# Shaping an antibody interface with a SnoaL-like protein

The target was a bacterial SnoaL-like domain-containing protein.

Target sequence: MSVTELPQSPTAGLYQEIQQFYAQQMHLLDDGRVGEWADTFTEDGVFAANAQPVPAVGRAAITEAAAKATEAYAAAGVQRRHWLGMVSVESATPEAVTARCYALVIETPRGGRPEIKASTLCEDRIVRSGGTWRIQDRQITRDDLI

Starting antibody Fv, numbered sequentially along each chain: VH: DVQLQESGPSLVKPSQTLSLTCSVTGDSIRFQYWSWIRKFPGNRLEYMGYVRSRGRTYYNPSLKSRISITRDTSKNQYYLDLNSVTTEDTATYYCANLVYGYWGQGTLVTVSA VL: DIVLTQSPATLSVTPGNSVSLSCRASQSISSSLHWYQQKSHESPRLLIKAVKIRASGIPSRFSGSGSGTDFTLSINSVETEDFGMYFCQQLKTPPFTFGGGTKLEIK

Modelled complex:
């Protein structure tokens, strides 16, 4: 009898697919390739953060928000890097994965020093859609706004 | 399939606390936004508030001093408490996830002496 | 609060004909508008999310359009099961307000 059950470990192949997905997704965002980054969400994808009282519902809303933010950072001469780590696959089926990870956002002004701007928890529902992994639901918790 | 079910009393006396439970099956309440909405006589819908990840909440300012929304993730339930009710709080109360359109069946709560 | 104004209040239609229902927001809500159907003694049923994305199981005769402040729900070839109340609802700025509804009834 077990009082506490831990999630079953994913297959090694699945875990690597999720790690590769996250790496590619963050590269798109950090390189300012907003349209391609938004395509890593399902059409009805949801992006929510505790920094905002309102979820972004649908790829169109997610694209709009990311484009606005990316333009602001470019105008300010700031490079952002999203570092994801401590990735855990919490549940999995062939078609859907629930994952949890930490994200650090490093901001570096042109000519300046890098600064940790945010430390976050990321909780994702990831699905097979159109032959690839896409985010169906992303929940971000910024630690400084708990 | 995701299902939401409201439960609680159908009659509450004025000045008391209206307390409702939403039981959720088919999805975890750890994620997303889990809301309470009420429908008054005459078909007016009012958004009351939500609870979300880590227990964070939003409350409609019109209710802010009287409303509390909490959750219990081990039971996969979330709760509405509305204090100091009056007859104007008589309504059908729904729990819902507005992002995905999941709604309970609704429960009529009458506030009457 | 963002006010959603639906028109007309009542719309009478003969089955087989097409209709359009209007929802106007008091300020821009971009694409954050949902459409619901509610029949007597039932819970609201999500039809369209984010202006134009049909919810699971919704027939293709339902479609949505618009952006910003002006939105339309279209029903092509109305069927008898389509009669009832229709609400728009914004998910841009809390509180997440609802429109006053349009009643679709048989002509």
């Amino acid at each position: 009898m077990s009082v506490t059950e831990l999630p079953q470990s994913p297959t090694a192949g699945l875990y690597q697919e999720i790690q590769q997905f996250y790496a590619q997704q963050m590269h798109l965002l950090d390189d300012g390739r907003v349209g391609e980054w938004a395509d890593t969400f399902t059409e009805d994808g949801v992006f929510a953060a505790n920094a905002q009282p309102v979820p972004a519902v649908g790829r169109a809303a997610i694209t709009e928000a990311a484009a606005k933010a990316t333009e602001a950072y470019a105008a300010a001469g700031v490079q952002r890097r999203h570092w994801l780590g401590m990735v855990s696959v919490e549940s999995a089926t062939p078609e859907a994965v629930t994952a949890r990870c930490y994200a650090l956002v490093i901001e570096t002004p042109r000519g300046g020093r890098p600064e940790i701007k945010a430390s976050t928890l990321c909780e994702d529902r990831i699905v097979r859609s159109g032959g690839t992994w896409r985010i169906q639901d992303r929940q971000i918790t910024r630690d400084d706004l708990i | 399939d995701v299902q939401l079910q409201e439960s609680g009393p159908s009659l509450v006396k004025p000045s008391q606390t209206l307390s409702l439970t939403c039981s959720v099956t088919g999805d975890s309440i750890r994620f997303q936004y889990w809301s309470w909405i009420r429908k008054f006589p005459g078909n007016r819908l009012e958004y009351m508030g939500y609870v979300r990840s880590r227990g964070r909440t939003y409350y409609n300012p019109s209710l802010k001093s009287r409303i509390s929304i909490t959750r219990d993730t081990s039971k996969n339930q979330y709760y509405l408490d509305l204090n100091s009710v009056t007859t104007e709080d008589t309504a059908t109360y729904y729990c819902a996830n507005l992002v995905y359109g999941y709604w309970g069946q609704g429960t009529l709560v009458t506030v009457s002496a | 609060d963002i006010v959603l104004t639906q028109s007309p209040a009542t719309l009478s239609v003969t089955p087989g004909n097409s209709v359009s229902l209007s929802c106007r927001a008091s300020q821009s809500i971009s694409s954050s508008l949902h459409w619901y159907q509610q029949k007597s003694h039932e819970s609201p049923r999500l039809l369209i999310k984010a202006v134009k994305i049909r919810a699971s199981g919704i027939p293709s005769r339902f479609s949505g359009s618009g952006s910003g402040t002006d939105f339309t729900l279209s029903i092509n070839s109305v069927e008898t099961e389509d009669f009832g109340m229709y609400f728009c609802q914004q998910l841009k700025t809390p509180p997440f307000t609802f429109g006053g509804g349009t009643k679709l009834e048989i002509k």

Every structure and every gain or loss in binding described here was predicted by computation, and none was measured.

## The VH loops and their surroundings

The first design carried VH F31K + R54A, and the modelled interface improved. In CDR-H1, VH Lys31 lay against target Glu123 and Gln139, as the phenylalanine had. In CDR-H2, VH Arg54 had touched target Thr141 while sitting near the like charge of target Arg100, whereas the alanine met target Ile146. VH Tyr33 and Arg52 also gained hydrogen bonds to the target backbone, though some packing was lost elsewhere. Relief of repulsion was a plausible reason, but neither change was tested alone. This became the running best.

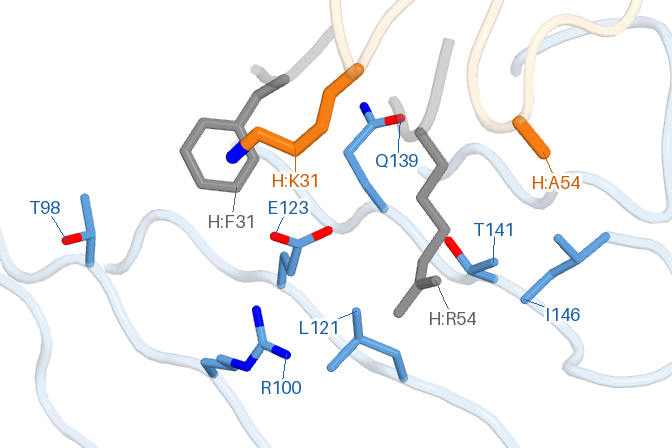
VH F31K + R54A near target Arg100, Glu123, Gln139 and Ile146, with old side chains in gray, new ones in orange and target residues in blue. Each close-up shows one of several predicted models, with close polar atoms joined by dashes; a bond that most other predictions lack is treated as absent in the text.

With VH S53N, the modelled interface held steady. The serine had grazed target Asn50, and the asparagine merely grazed target Gln139 and Thr141 instead, while VH Arg52 lost its hydrogen bond to the backbone of target Asn50. The larger polar group found no firm partner, and serine stayed.

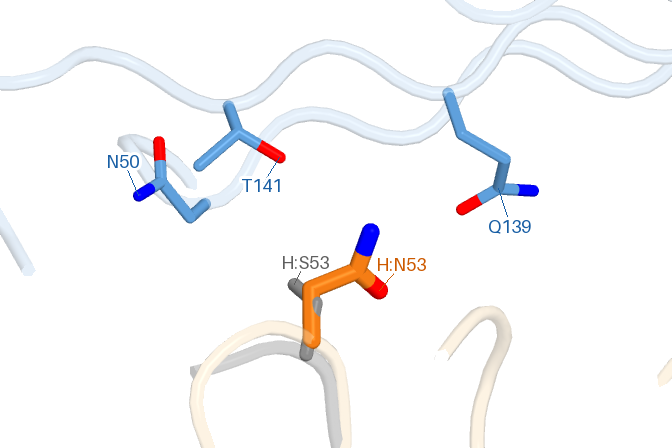
VH S53N beside target Asn50, Gln139 and Thr141.

Over in CDR-H3, VH Y100R made the modelled interface deteriorate. The tyrosine had both rested on target Val46 and hydrogen-bonded to target Asp137. Arginine formed a salt bridge with that aspartate but gave up the valine. Pairing charges apparently did not repay the loss of ring packing, so tyrosine was retained.

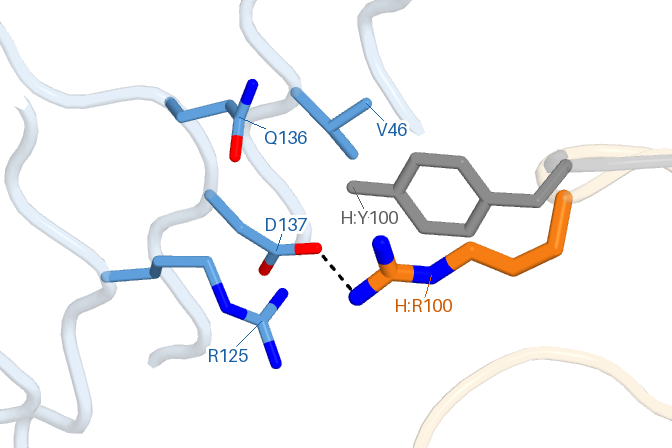
VH Y100R with target Val46, Arg125, Gln136 and Asp137.

The next design combined VH K31H + VH R56F + VL A50R, and the modelled interface deteriorated sharply. In the running best, VH Lys31 had touched target Glu123 and Gln139, VH Arg56 had hydrogen-bonded to the backbone of target Leu145, and VL Ala50 had skimmed target Val57. The variant could not be placed reliably on the target, leaving no new contacts to interpret and no single change to blame. All were dropped.

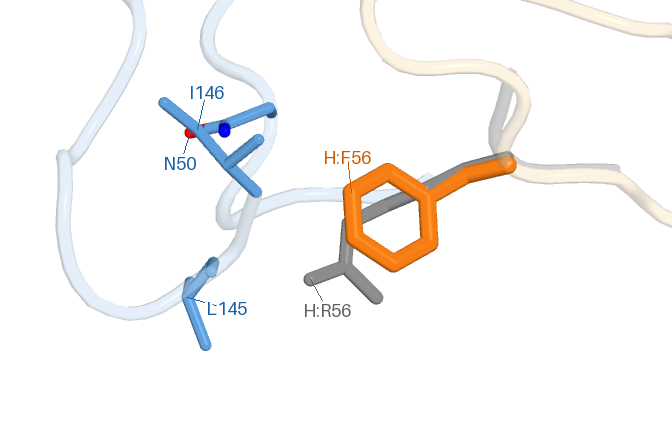
VH R56F, with the variant laid onto the earlier design's pose, near target Asn50, Leu145 and Ile146.

Under VH L98I + V99M + Y100K, the modelled interface again deteriorated severely. VH Leu98 had made no lasting target contact, but VH Val99 had nestled against target Val46, Pro55 and Val57, and VH Tyr100 had linked target Val46 and Asp137. Disturbing that close fit may have been costly, although the variant's position was too uncertain to tell. The running best stood.

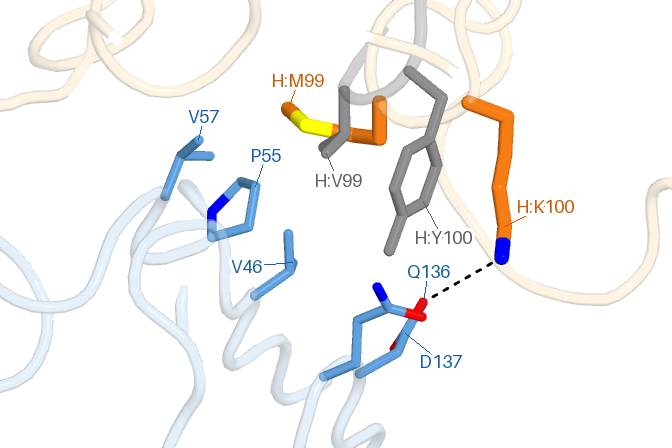
VH V99M + Y100K with target Val46, Pro55, Val57 and Asp137.

## The acidic residues facing VL

VL S30N + I53V left the modelled interface about the same. VL Asn30 hydrogen-bonded to target Glu64, which the serine had hardly reached, and VL Val53 covered target Glu43 and Asp44 as the isoleucine had. VL Ser32 and Ala50 picked up contacts too, while VH Ala54 parted from target Ile146. The contacts did not explain why these additions brought no net gain, and neither change was kept.

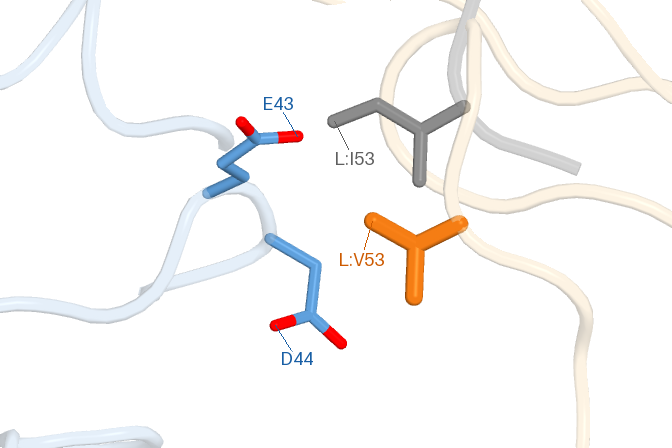
VL I53V against target Glu43 and Asp44.

## The target loop from Asn50 to Pro55

When the running best received VH S53L, the modelled interface improved. Where serine had only brushed target Asn50, leucine settled against it. The backbone of VH Gln32 gained a hydrogen bond to target Gln139, although VH Ala54 lost target Ile146. Recall that asparagine, of similar size, had achieved nothing here: the comparison suggested that this spot rewarded nonpolar bulk. Leucine was carried forward.

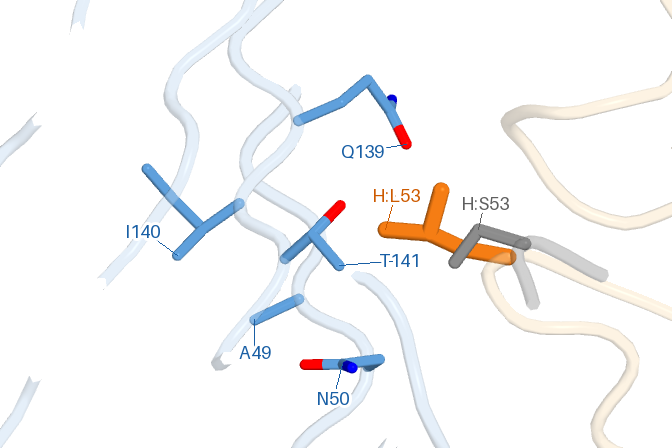
VH S53L among target Ala49, Asn50, Gln139 and Thr141.

VL P94L, in CDR-L3, improved the modelled interface as well. Proline had contacted target Val54, and leucine kept that contact while extending to target Pro53. Covering more of this nonpolar stretch was the likely benefit, and the change joined the running best.

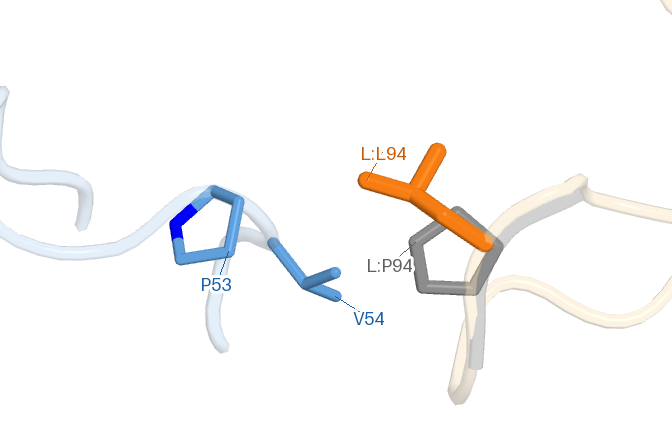
VL P94L next to target Pro53 and Val54.

## The flanks and the hydrophobic patch

After VL S31L, the modelled interface was essentially unchanged. In CDR-L1, the serine had been just within reach of Ala60 and Ala61 on the target, and leucine still only skimmed target Ala60. A hydrophobic side chain presumably offered little without a surface to bury itself against. It was not adopted.

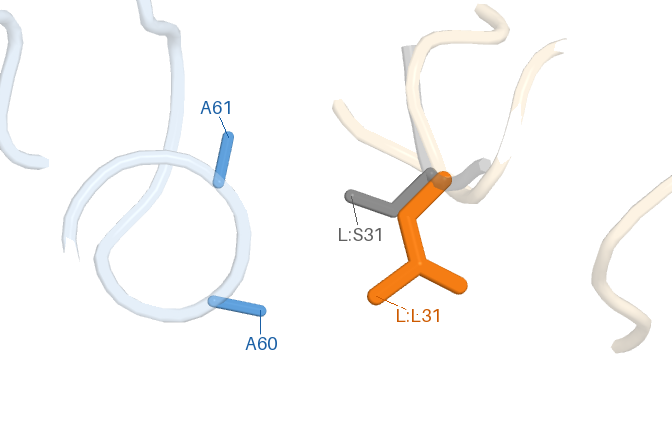
VL S31L near target Ala60 and Ala61.

Pairing VH K31L + VL K92Y also made little difference to the modelled interface. VH Leu31 kept target Gln139 but let go of target Glu123. VL Lys92 had lightly touched target Val54 and Glu64, and the tyrosine grazed only the valine. VH Gln32 lost its bond to target Gln139, and VH Arg52 its hold on target Asn50. Why those losses cost so little was unclear. Both lysines stayed.

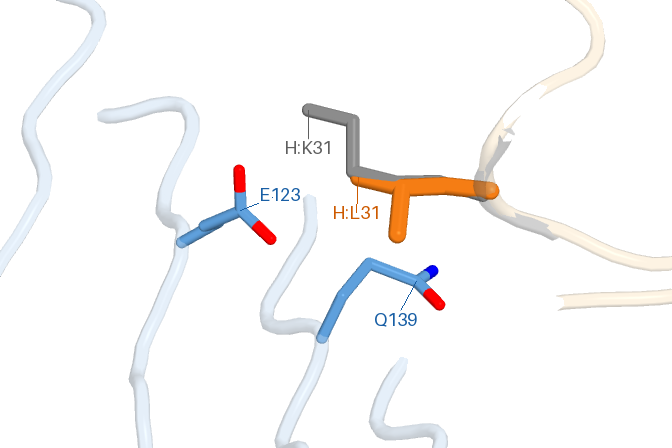
VH K31L beside target Glu123 and Gln139.

Then came VH V99W, and the modelled interface deteriorated greatly. Valine had fitted against target Val46, Pro55 and Val57 together, whereas tryptophan retained the latter two and lost target Val46. Notice that a much larger side chain reached less of the patch. Shape probably mattered here as much as hydrophobicity, and valine remained.

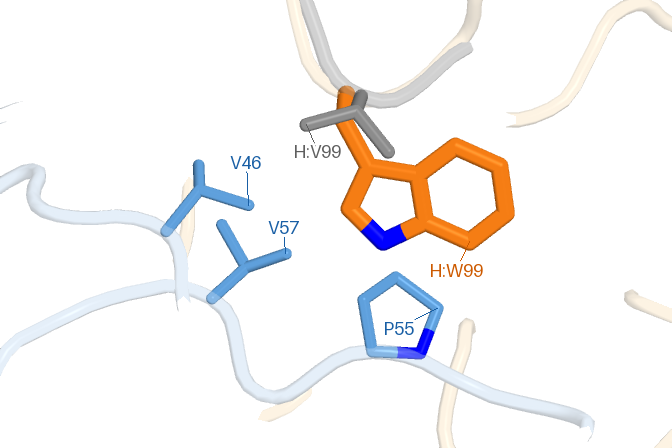
VH V99W with target Val46, Pro55 and Val57.

A design spanning both chains, VH R56G + VL S31M + VL K92R, improved the modelled interface. VH Gly56 surrendered the arginine's packing and backbone hydrogen bond at target Leu145. Meanwhile, at the target helix, glancing contacts became firm ones: VL Met31 leaned on target Ala60, and VL Arg92 formed a salt bridge with target Glu64. The longer reach of those side chains may have outweighed the loss, but the contributions could not be separated. All three entered the running best.

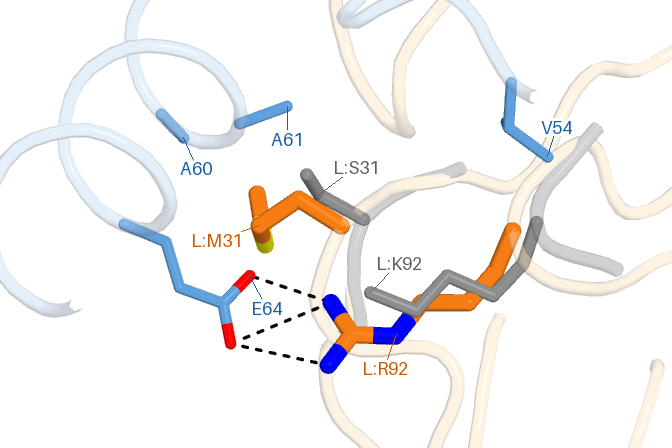
VL K92R + S31M with target Val54, Ala60, Ala61 and Glu64.

## Around CDR-H1 and CDR-H2

With VH A54V, the modelled interface deteriorated. The alanine by now rested on target Asn50, and valine added target Thr141 and Ile146, while VH Tyr100 and VL His34 also gained contacts. However, VH Lys31 came away from target Glu123 and Gln139, and VH Gln32 lost its backbone bond to that glutamine. The branched side chain seemed to win local packing at the expense of CDR-H1, so alanine was kept.

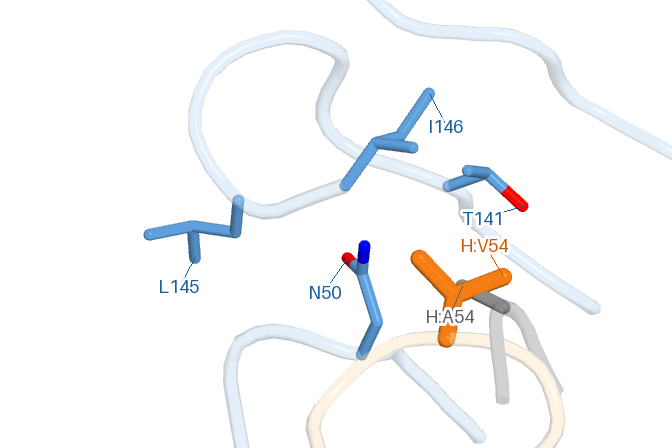
VH A54V among target Asn50, Thr141, Leu145 and Ile146.

The combination VH Y33T + VL A50V + VL R92Y left the modelled interface roughly level. VH Tyr33 had hydrogen-bonded to the backbone of target Gln52 and lain across target Pro53 and Pro55, while threonine scarcely reached the latter. VL Tyr92 forfeited the salt bridge to target Glu64, and VH Arg52 lost target Asn50. In return, VL Val50 pressed on target Val57 and Gly58, which alanine had only brushed, and VL Lys52 formed a salt bridge with target Glu43. Gains and losses may have cancelled, and the running best stayed as it was.

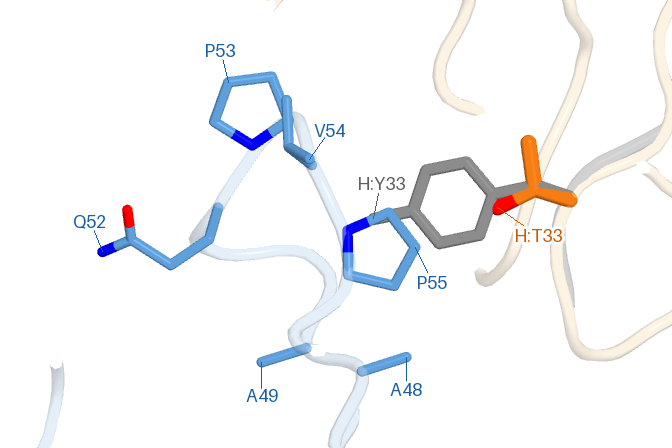
VH Y33T alongside target Gln52, Pro53 and Pro55.

On its own, VH K31T had no appreciable effect on the modelled interface. Threonine preserved the contact with target Gln139 and lost the one with target Glu123, as leucine had earlier. A positive charge therefore appeared dispensable here, though lysine remained in the running best.

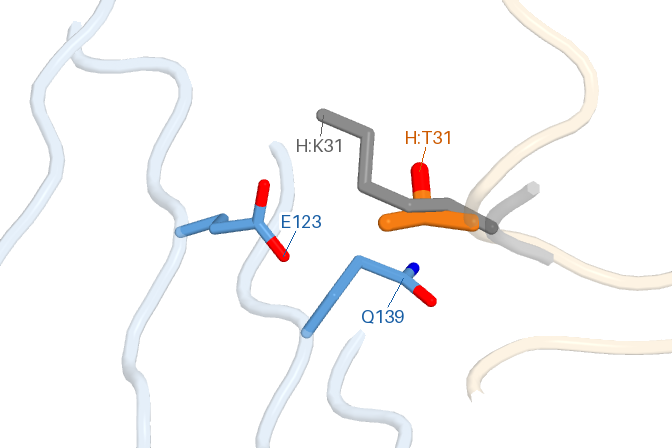
VH K31T near target Glu123 and Gln139.

At the same position, VH K31E caused the modelled interface to deteriorate. Glutamate abandoned the lysine's contacts with target Glu123 and Gln139 and sat close to the negative charge of target Asp137. VH Gln32 lost its bond to target Gln139, VH Leu53 left target Ala49, and VH Ala54 left target Asn50. Since neutral residues had been tolerated, repulsion was a likelier cause than the mere absence of lysine. The change was discarded.

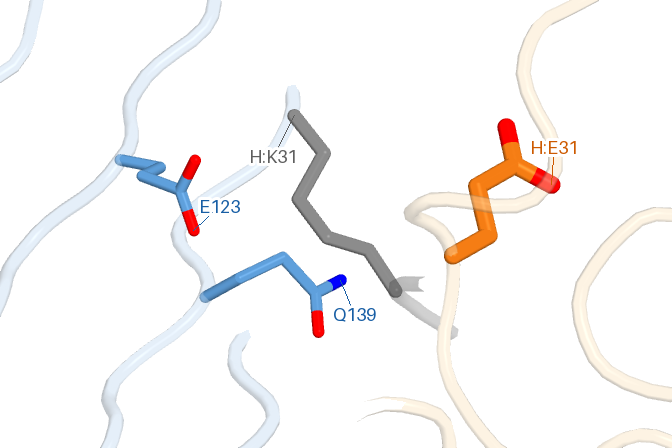
VH K31E with target Glu123 and Gln139.

## The interface as a whole

The best design overall carried VH F31K + S53L + R54A + R56G and VL S31M + K92R + P94L. Its modelled interface had improved greatly over the start and was predicted with confidence.

Its sequence was: VH: DVQLQESGPSLVKPSQTLSLTCSVTGDSIRKQYWSWIRKFPGNRLEYMGYVRLAGGTYYNPSLKSRISITRDTSKNQYYLDLNSVTTEDTATYYCANLVYGYWGQGTLVTVSA VL: DIVLTQSPATLSVTPGNSVSLSCRASQSISMSLHWYQQKSHESPRLLIKAVKIRASGIPSRFSGSGSGTDFTLSINSVETEDFGMYFCQQLRTLPFTFGGGTKLEIK

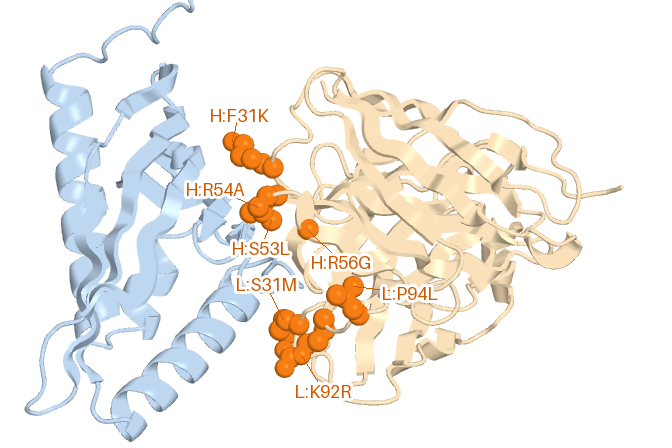
The whole final complex, with the target in pale blue, the binder in pale orange and the side chains that differ from the start as orange spheres.

So what did this target want? At its hydrophobic patch, the predictions favored compact VH Val99 against target Val46, Pro55 and Val57, beside VH Tyr100, which combined ring packing with a hydrogen bond to target Asp137. Along the target loop, they favored leucine at VH 53 and VL 94. VH Tyr33, Tyr50 and Arg52 hydrogen-bonded to that loop's backbone and VL Phe96 covered target Val54, though of these only VH Tyr33 was varied, and it was replaceable alongside other changes.

Around the edges, the favored design met acidic residues with basic ones: VH Arg30 at target Glu123, VL Lys49 at target Asp44, and VL Arg92 at target Glu64, with VL Met31 reaching the same helix. None of those pairings was tested in isolation. The predictions also favored a small residue at VH 54 and accepted lysine or a neutral threonine at VH 31. They argued against an acid at VH 31, added bulk at VH 54 or VH 99, and trading the ring of VH Tyr100 for a positive charge.